# Side-chain chemistry of a minibinder against a GIY-YIG domain

The site poses a problem of mixed chemistry: aromatic and aliphatic side chains on the target's helices and strands lie among charged ones, so a binder has to cover nonpolar surface without stranding a charge. The target is a GIY-YIG domain-containing protein from unclassified Caudoviricetes, possibly one domain of a longer chain, and the binder has 91 residues. All structures here, and every gain, loss or tie, are computed rather than measured.

Target sequence: MQQAFHGETQYNKWSSTIWGRGKRKDVVTNGLYCIVHLGTGKFVMGRSKTVSKDVDQLIARIKGQASPWPKMNRLMEGDPENSNLELLEFPASQAEAKQIEGRIRIALKETKYSYLLLN

Starting binder: MIKEKLEKLADKINSPMKLFLFLLMNGKDEKNIEEIFKEFLKLKLEKGKLKEEEIKIVYEMLKEVVEKHPEFKEKGPAFDKFISVLKKFSK

Here is the predicted structure of the unmutated complex.
């Protein structure tokens, strides 16, 4: 018996959340990104009107230790393979993306996990 | 088919950090979120994409967030449901 419930609506809400891009699939313009170092869980985040383009450029800079985030650059010095980055891209208006970015920042503030957010 | 869509979603959330960030992004959603989240975690465990120990890490992270920031309960009613479900799936 299949679960025919309603899950289409809930899935559509969840599918608006970023999962990384497949090839030539979902280019994200307006929204928020997270770039996560999988071995440590440490990450940077930001907002952009051209998320997928910006992330591609930022990934290259991070792998070359030339990103705008000194803590991420230092982390990548200890990871010479530079292979352990994953992307979250979340399409949203700039106002919505700002609320989500703020929620993530506040959530980690004053917790023992605050060290995970590098920017 | 919703199960197939949940399986694709489960494949993309393949680490504790991705799960944690996903829940923070979706903490405002409330309608039927508990039921679909339970099915999602069941699929993650069945496919071996996350282990119970990893789910416990996310539970502890989210629990600390809500403890340090009680305002999250008022602005994100889904967080209590996420915590309850995570607890059941972490041993």
């Amino acid at each position: 018996m299949q679960q025919a419930f309603h899950g289409e609506t809930q899935y559509n809400k969840w599918s608006s959340t970023i999962w990384g891009r497949g090839k030539r699939k979902d280019v994200v313009t307006n929204g928020l990104y997270c770039i996560v170092h999988l071995g440590t869980g440490k990450f940077v985040m930001g907002r952009s009107k051209t998320v997928s383009k910006d992330v591609d450029q930022l990934i290259a800079r991070i792998k070359g230790q030339a990103s705008p985030w000194p803590k991420m650059n230092r982390l990548m010095e200890g990871d010479p393979e530079n292979s352990n980055l994953e992307l979250l891209e979340f399409p949203a208006s700039q106002a919505e993306a700002k609320q989500i970015e703020g929620r993530i920042r506040i959530a980690l503030k004053e917790t023992k996990y605050s060290y995970l957010l590098l920017n | 088919m919703i199960k197939e869509k949940l399986e694709k979603l489960a494949d993309k959330i393949n680490s504790p950090m991705k799960l944690f960030l996903f829940l923070l992004m979706n903490g405002k959603d409330e309608k039927n979120i508990e039921e679909i989240f339970k099915e999602f975690l069941k699929l993650k465990l069945e496919k071996g994409k996350l282990k119970e120990e990893e789910i416990k890490i996310v539970y502890e992270m989210l629990k600390e967030v809500v403890e340090k920031h009680p305002e999250f309960k008022e602005k994100g009613p889904a967080f209590d449901k996420f915590i309850s479900v995570l607890k059941k799936f972490s041993k």

Each variant is compared with the parent sequence, meaning the best design so far. Target residues are marked as such; all others are the binder's.

## 1. F20→Y, L21→F, I36→Y, E71→D

Predicted affinity is lower. In helix 2, Y20 still meets target L108, and F21 adds target I104 to leucine's partners. However, Y36 in helix 3 loses isoleucine's contacts with target G7, Q10 and W14, and D71 gives up a marginal one. The binder shifts, perhaps because the larger rings fit poorly.

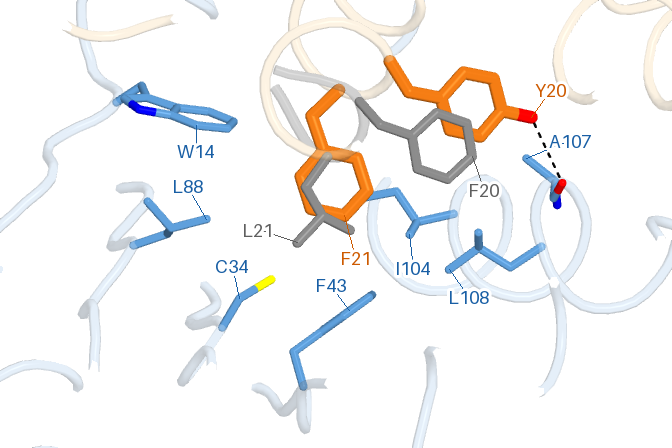
L21→F and F20→Y near target C34, F43, L88 and L108, with old side chains gray, new ones orange and target residues blue. The close-ups each come from a single predicted structure, whose polar contacts are dashed; the text follows the consensus of the predictions, so the two can differ.

## 2. I2→V, F20→M, F22→Y, V65→L

This variant is expected to be a much weaker binder. In the parent, all four positions make nonpolar contacts, including F20 with target L108 and F22 with target W14 and T17. The variant has no reliable placement, so the responsible substitution is unknown.

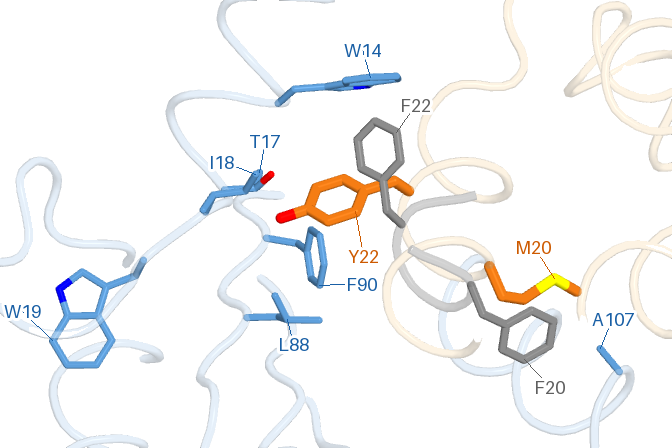
F22→Y and F20→M with target W14, T17, L88 and A107.

## 3. I2→L, L24→H

The pair is computed to be strongly unfavorable. H24 in helix 2 keeps the backbone hydrogen bond to target R103 and the contact with target I104, but loses target A107. A polar ring probably suits this aliphatic patch poorly, although L2 also loses target G7 and Y11.

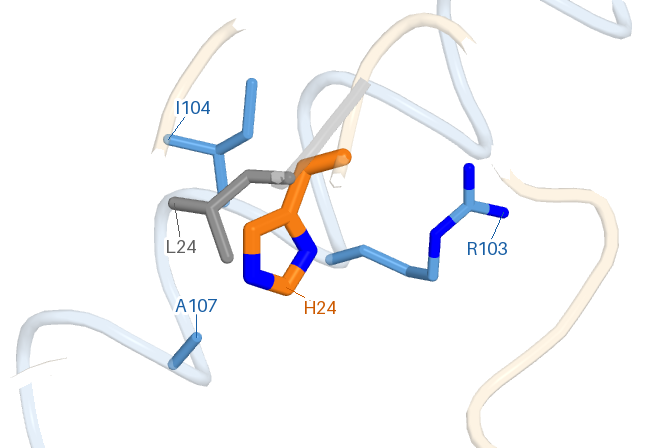
L24→H beside target R103, I104 and A107.

## 4. M1→E, K28→Y, D29→E, F72→Y

Predicted affinity is essentially unchanged, and the parent stays. Y28 replaces a positive charge near target R103 with a ring that rests against it. Y72 in helix 5 hydrogen-bonds to the target backbone at R103 and A107 but loses target I106. Losses elsewhere may offset these gains; positions 1 and 29 remain off the interface.

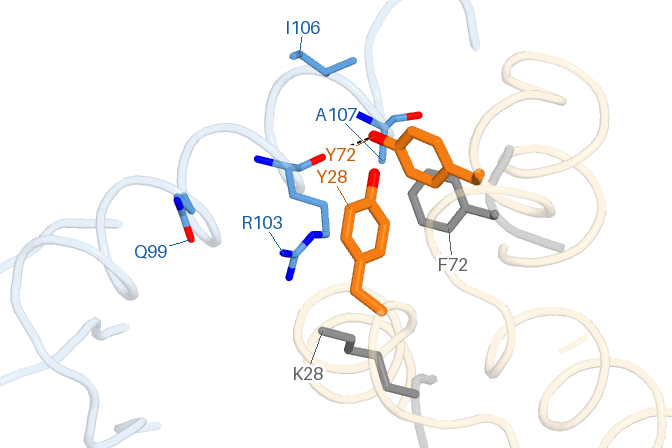
F72→Y and K28→Y around target R103, I106 and A107.

## 5. F20→Y, F72→L

A large drop in affinity is predicted. F72 spans target R103, I106 and A107, whereas L72 reaches only the arginine, suggesting that a ring is needed to cover this helix face. Y20 gains a hydrogen bond to the backbone of target A107, but the binder docks differently and either substitution could be at fault.

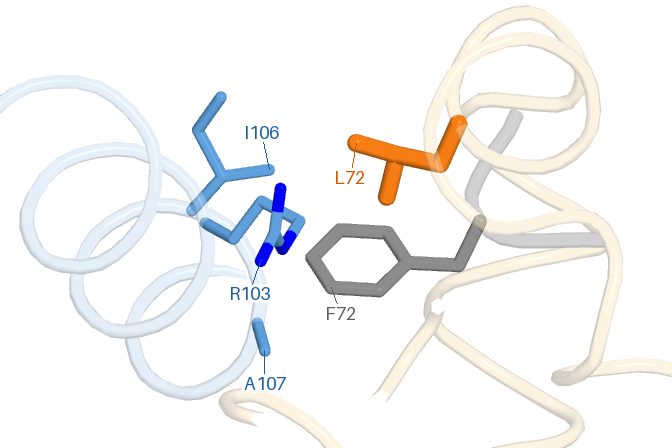
F72→L facing target R103, I106 and A107.

## 6. L24→V, E64→Y

Much weaker binding is expected. Valine shortens the side chain that covers target I104 and A107, and may favor the helix less. Tyrosine replaces a helix 4 glutamate that lies along target T111 to Y113 and hydrogen-bonds to that loop's backbone. No dependable complex emerges to separate the effects.

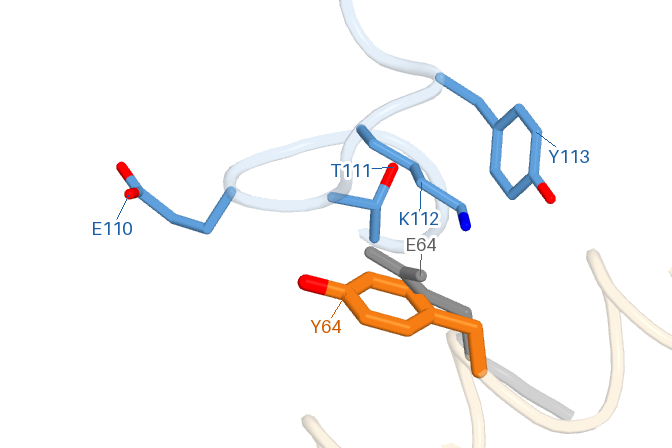
E64→Y laid onto the earlier pose, beside target T111, K112 and Y113.

## 7. M17→E, L21→F

These substitutions are computed to be highly unfavorable. M17 in helix 2 lies against target V36, G41, F43 and L116, where burying a carboxylate would probably be costly. F21 adds bulk next to the same target F43. The variant's position is too uncertain to confirm either explanation.

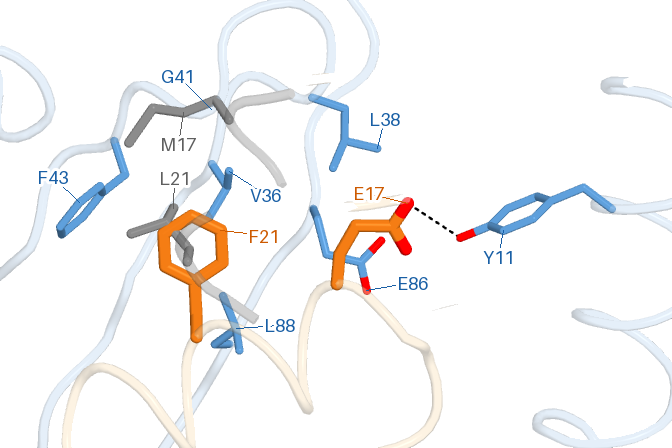
L21→F and M17→E near target V36, G41, F43 and L88.

## 8. I13→K, F22→W, E35→A, M61→R

Predicted affinity falls sharply. Charges replace two nonpolar residues, I13 against target W19 and M61 against target Y113, while the ring beside target W14 grows. E35 has no stable contact to lose. With no trustworthy binding mode, the cause remains open.

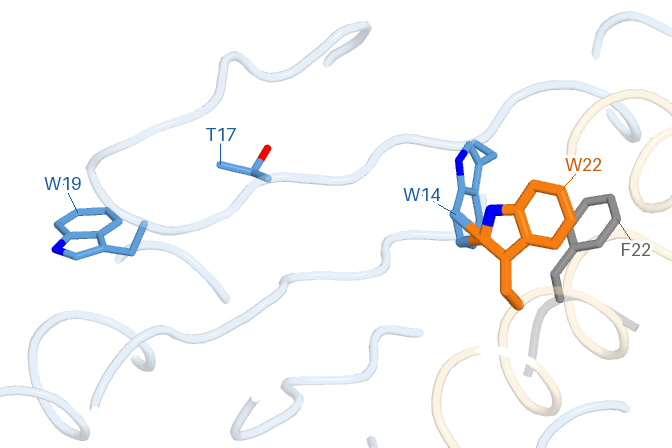
F22→W with target W14, T17 and W19.

## 9. K5→I, F20→I

The variant is expected to bind far more weakly. I5 in helix 1 only grazes target E8, with which lysine forms a salt bridge. I20 no longer reaches target L108, so its shorter, branched side chain may leave a gap. The binder shifts, and its N-terminal region loses further contacts.

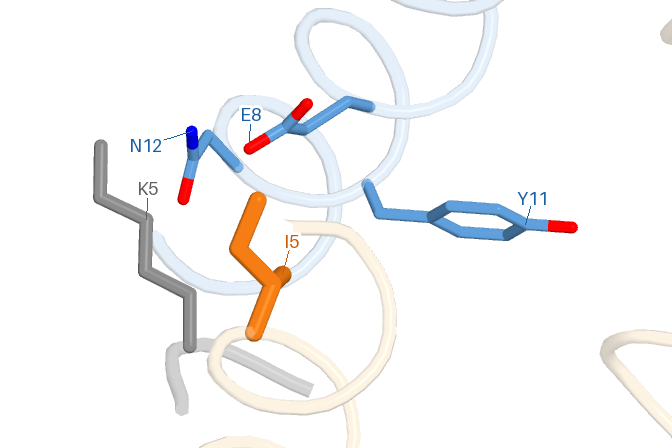
K5→I near target E8, Y11 and N12.

## 10. L21→Y, F40→M

Computed affinity is much lower. Y21 gains target I104 but loses target C34, and brings a bulky ring and a hydroxyl to a nonpolar surface. M40 in helix 3 loses phenylalanine's contact with target W14. Both plausibly contribute as the binder shifts.

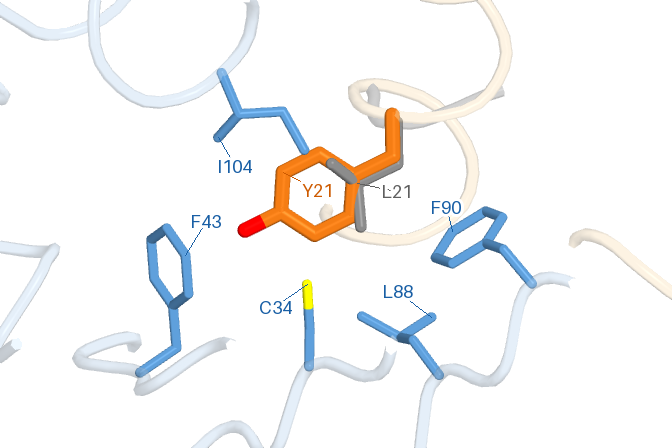
L21→Y with target C34, F43, L88 and I104, the old binder laid onto the new pose.

## 11. K18→N, K28→Y, V65→N, H69→M

Together these are computed to be very unfavorable. Asparagine cannot keep K18's salt bridge to target E86, and methionine is ill-suited to H69's hydrogen bonds with the target backbone at I106 and K109. N65 makes the partner of target A107 polar. No convincing complex forms; Y28 is the least suspect, having appeared in neutral variant 4.

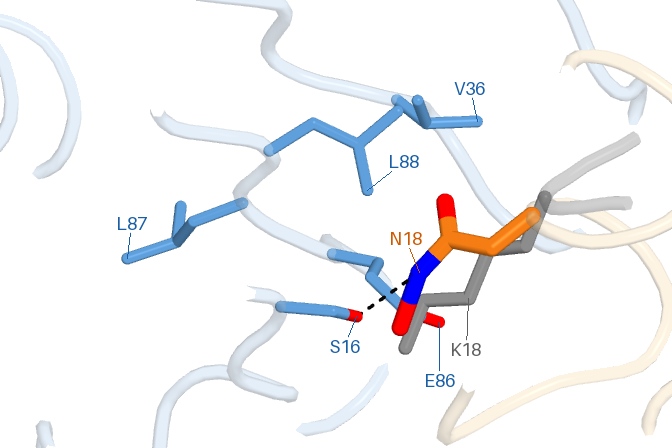
K18→N near target E86, L87 and L88.

## 12. I2→E, K5→E

Predicted affinity is higher, and this variant becomes the parent sequence. Neither glutamate holds a contact with the target, so I2's packing and K5's salt bridge to target E8 both disappear. The binder shifts, bringing N26 against target F90. The contacts do not explain the gain, though releasing the N-terminal end may let the rest settle better.

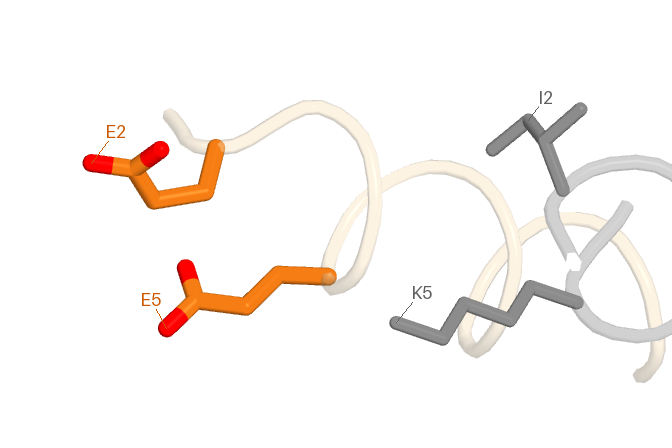
I2→E and K5→E, the old binder laid onto the new pose, with no target residue close enough to draw.

## 13. N14→K, G27→V, E30→I, G76→S

This variant is expected to be a stronger binder and is the new parent sequence. K14 in helix 2 reaches target L38, while the loop residues V27 and I30 lie against target R103 and Q10. These positions previously made little or no contact, so added packing probably helps, though the credit cannot be divided. S76 stays away from the target.

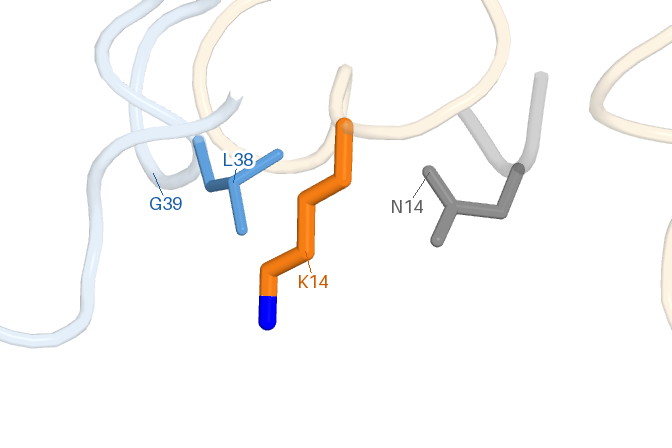
N14→K beside target L38 and G39, the old binder laid onto the new pose.

## 14. M17→T, D80→A

The pair is computed to be neutral and is not carried forward. T17 keeps target V36 and G41 and loses target F43 and L116, but adds a hydrogen bond to the backbone of target G41, which may compensate. The binder shifts; position 80 makes no stable contact either way.

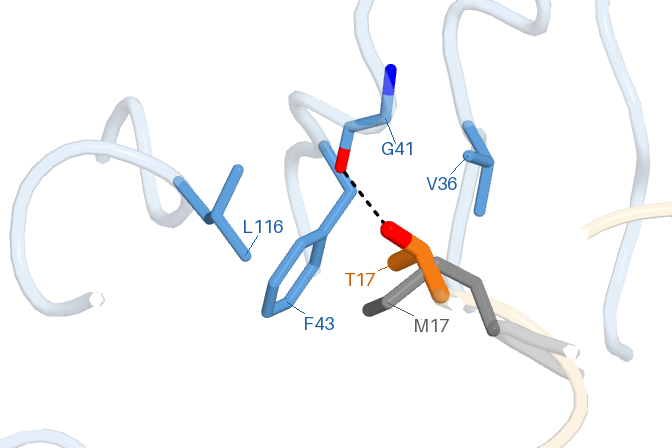
M17→T among target V36, G41, F43 and L116.

## 15. L6→Q, A10→Q, L24→E, N26→I

Predicted affinity is far lower. The binder docks differently: E24 leaves target R103, I104 and A107, and I26 occupies that patch instead. This suggests that the patch prefers an aliphatic group to a charge. In helix 1, Q6 loses target K112 and Q10 meets target T40, which may also matter.

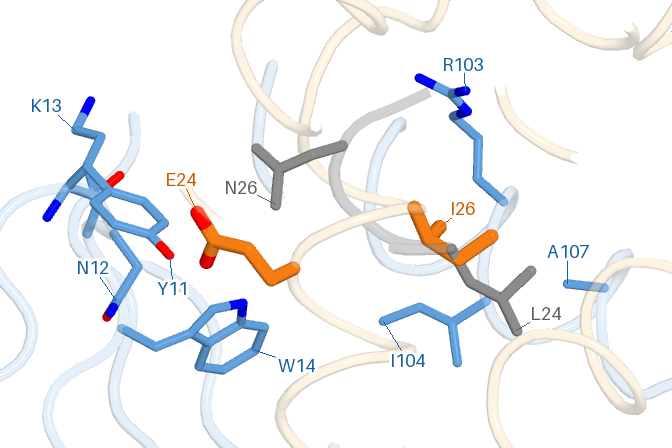
L24→E and N26→I with target Y11, R103, I104 and A107, the old binder laid onto the new pose.

## 16. M17→T, N32→D

Binding is expected to be about as strong as the parent's, which is retained. T17 again hydrogen-bonds to the backbone of target G41, this time keeping target F43, while loop position 32 stays off the interface. A small, uncharged polar residue thus seems acceptable at 17.

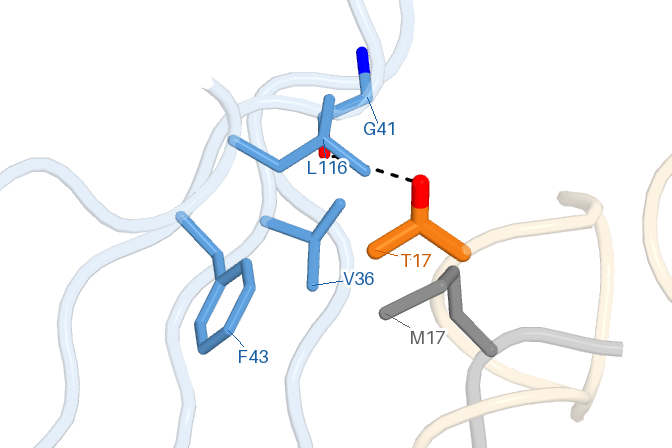
M17→T with target V36, G41, F43 and L116.

## 17. M1→I, L21→F

The result is a weaker predicted binder. Position 1 loses only a glancing contact, making F21 the likelier cause. Its ring adds target L88, but the binder shifts, separating K14 from target L38 and F22 from target W14. Extra bulk here appears to cost neighboring contacts.

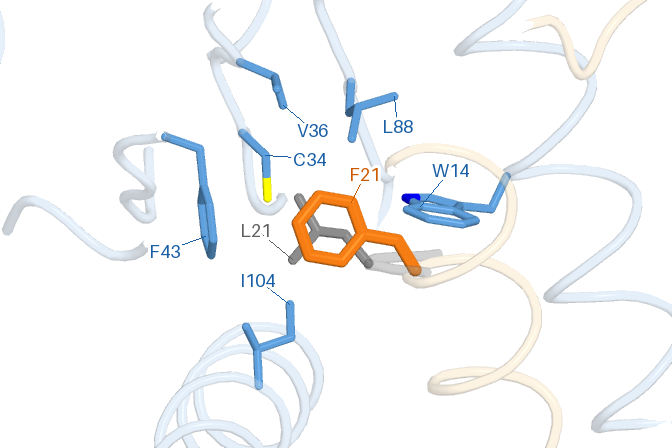
L21→F against target C34, F43, L88 and I104.

## 18. K14→N, M61→Y

Predicted affinity drops steeply. Restoring N14 removes the contact with target L38, although neutral variants 14 and 16 lose it too. Y61 in helix 4 still meets target Y113, but may fit less easily than flexible methionine. The binder shifts, and F22 loses target I18 and L88.

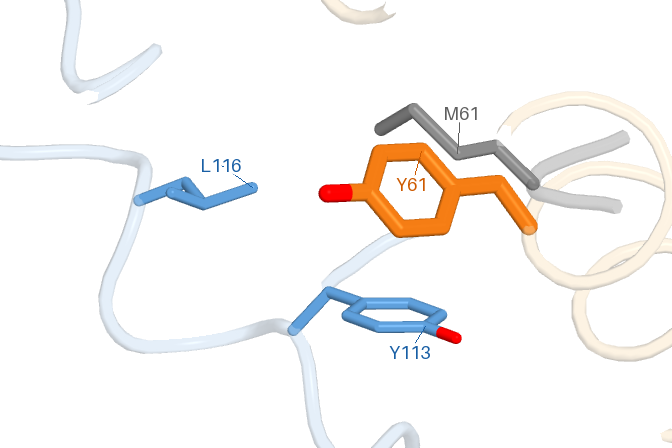
M61→Y near target Y113 and L116.

## 19. F22→Y, V27→M, F37→Y, E64→P

This set is computed to be strongly unfavorable. Y22 loses target T17 and I18, and Y37 loses target W14, suggesting that hydroxyls fit poorly around this helix. P64 loses target K112 and Y113, including the backbone hydrogen bond, and may distort helix 4. M27 keeps its contact with target R103.

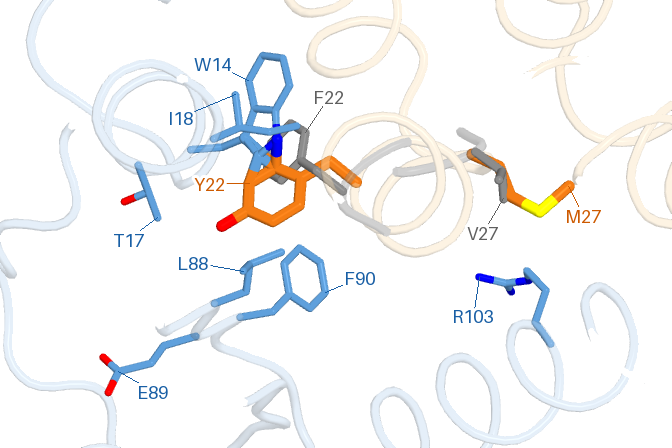
F22→Y and V27→M with target W14, T17, I18, L88 and R103.

## What the predictions favor

Variant 13 is the best overall, with far higher predicted affinity than the start and a confidently modelled interface. It carries I2→E, K5→E, N14→K, G27→V, E30→I and G76→S.

Final binder: MEKEELEKLADKIKSPMKLFLFLLMNVKDIKNIEEIFKEFLKLKLEKGKLKEEEIKIVYEMLKEVVEKHPEFKEKSPAFDKFISVLKKFSK

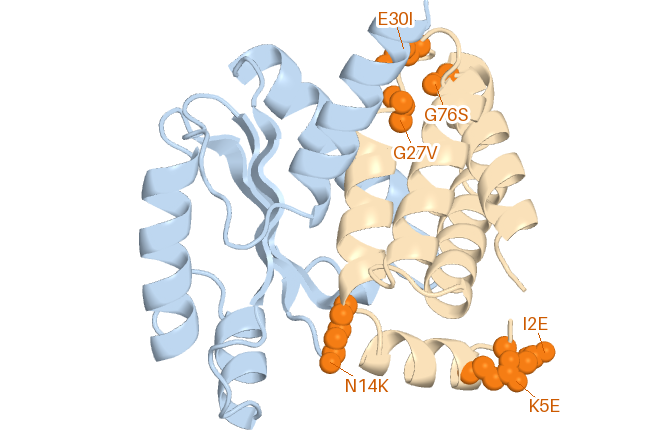
The final complex, with the target pale blue, the binder pale orange and side chains that differ from the start as orange spheres.

The predictions favor a largely nonpolar helix 2 at the center. M17, L21 and M25 cover the target's strands around F43 and L88, while F20 and L24 meet its helix from I104 to L108. Position 17 also accepts threonine. F22, I33, F37 and F40 gather around target W14, and an aromatic ring at 72 lies along the helix bearing target R103.

At the edges, the favored design keeps K18 beside target E86, with E64 and H69 hydrogen-bonding to the target backbone. It adds packing through K14, V27 and I30, and does without the salt bridge from position 5.

The changes to avoid are aromatic rings at 21, charge at 17 or 24, and replacement of F20, F22 or L24. Each appears only in variants with lower predicted affinity, though always alongside other substitutions.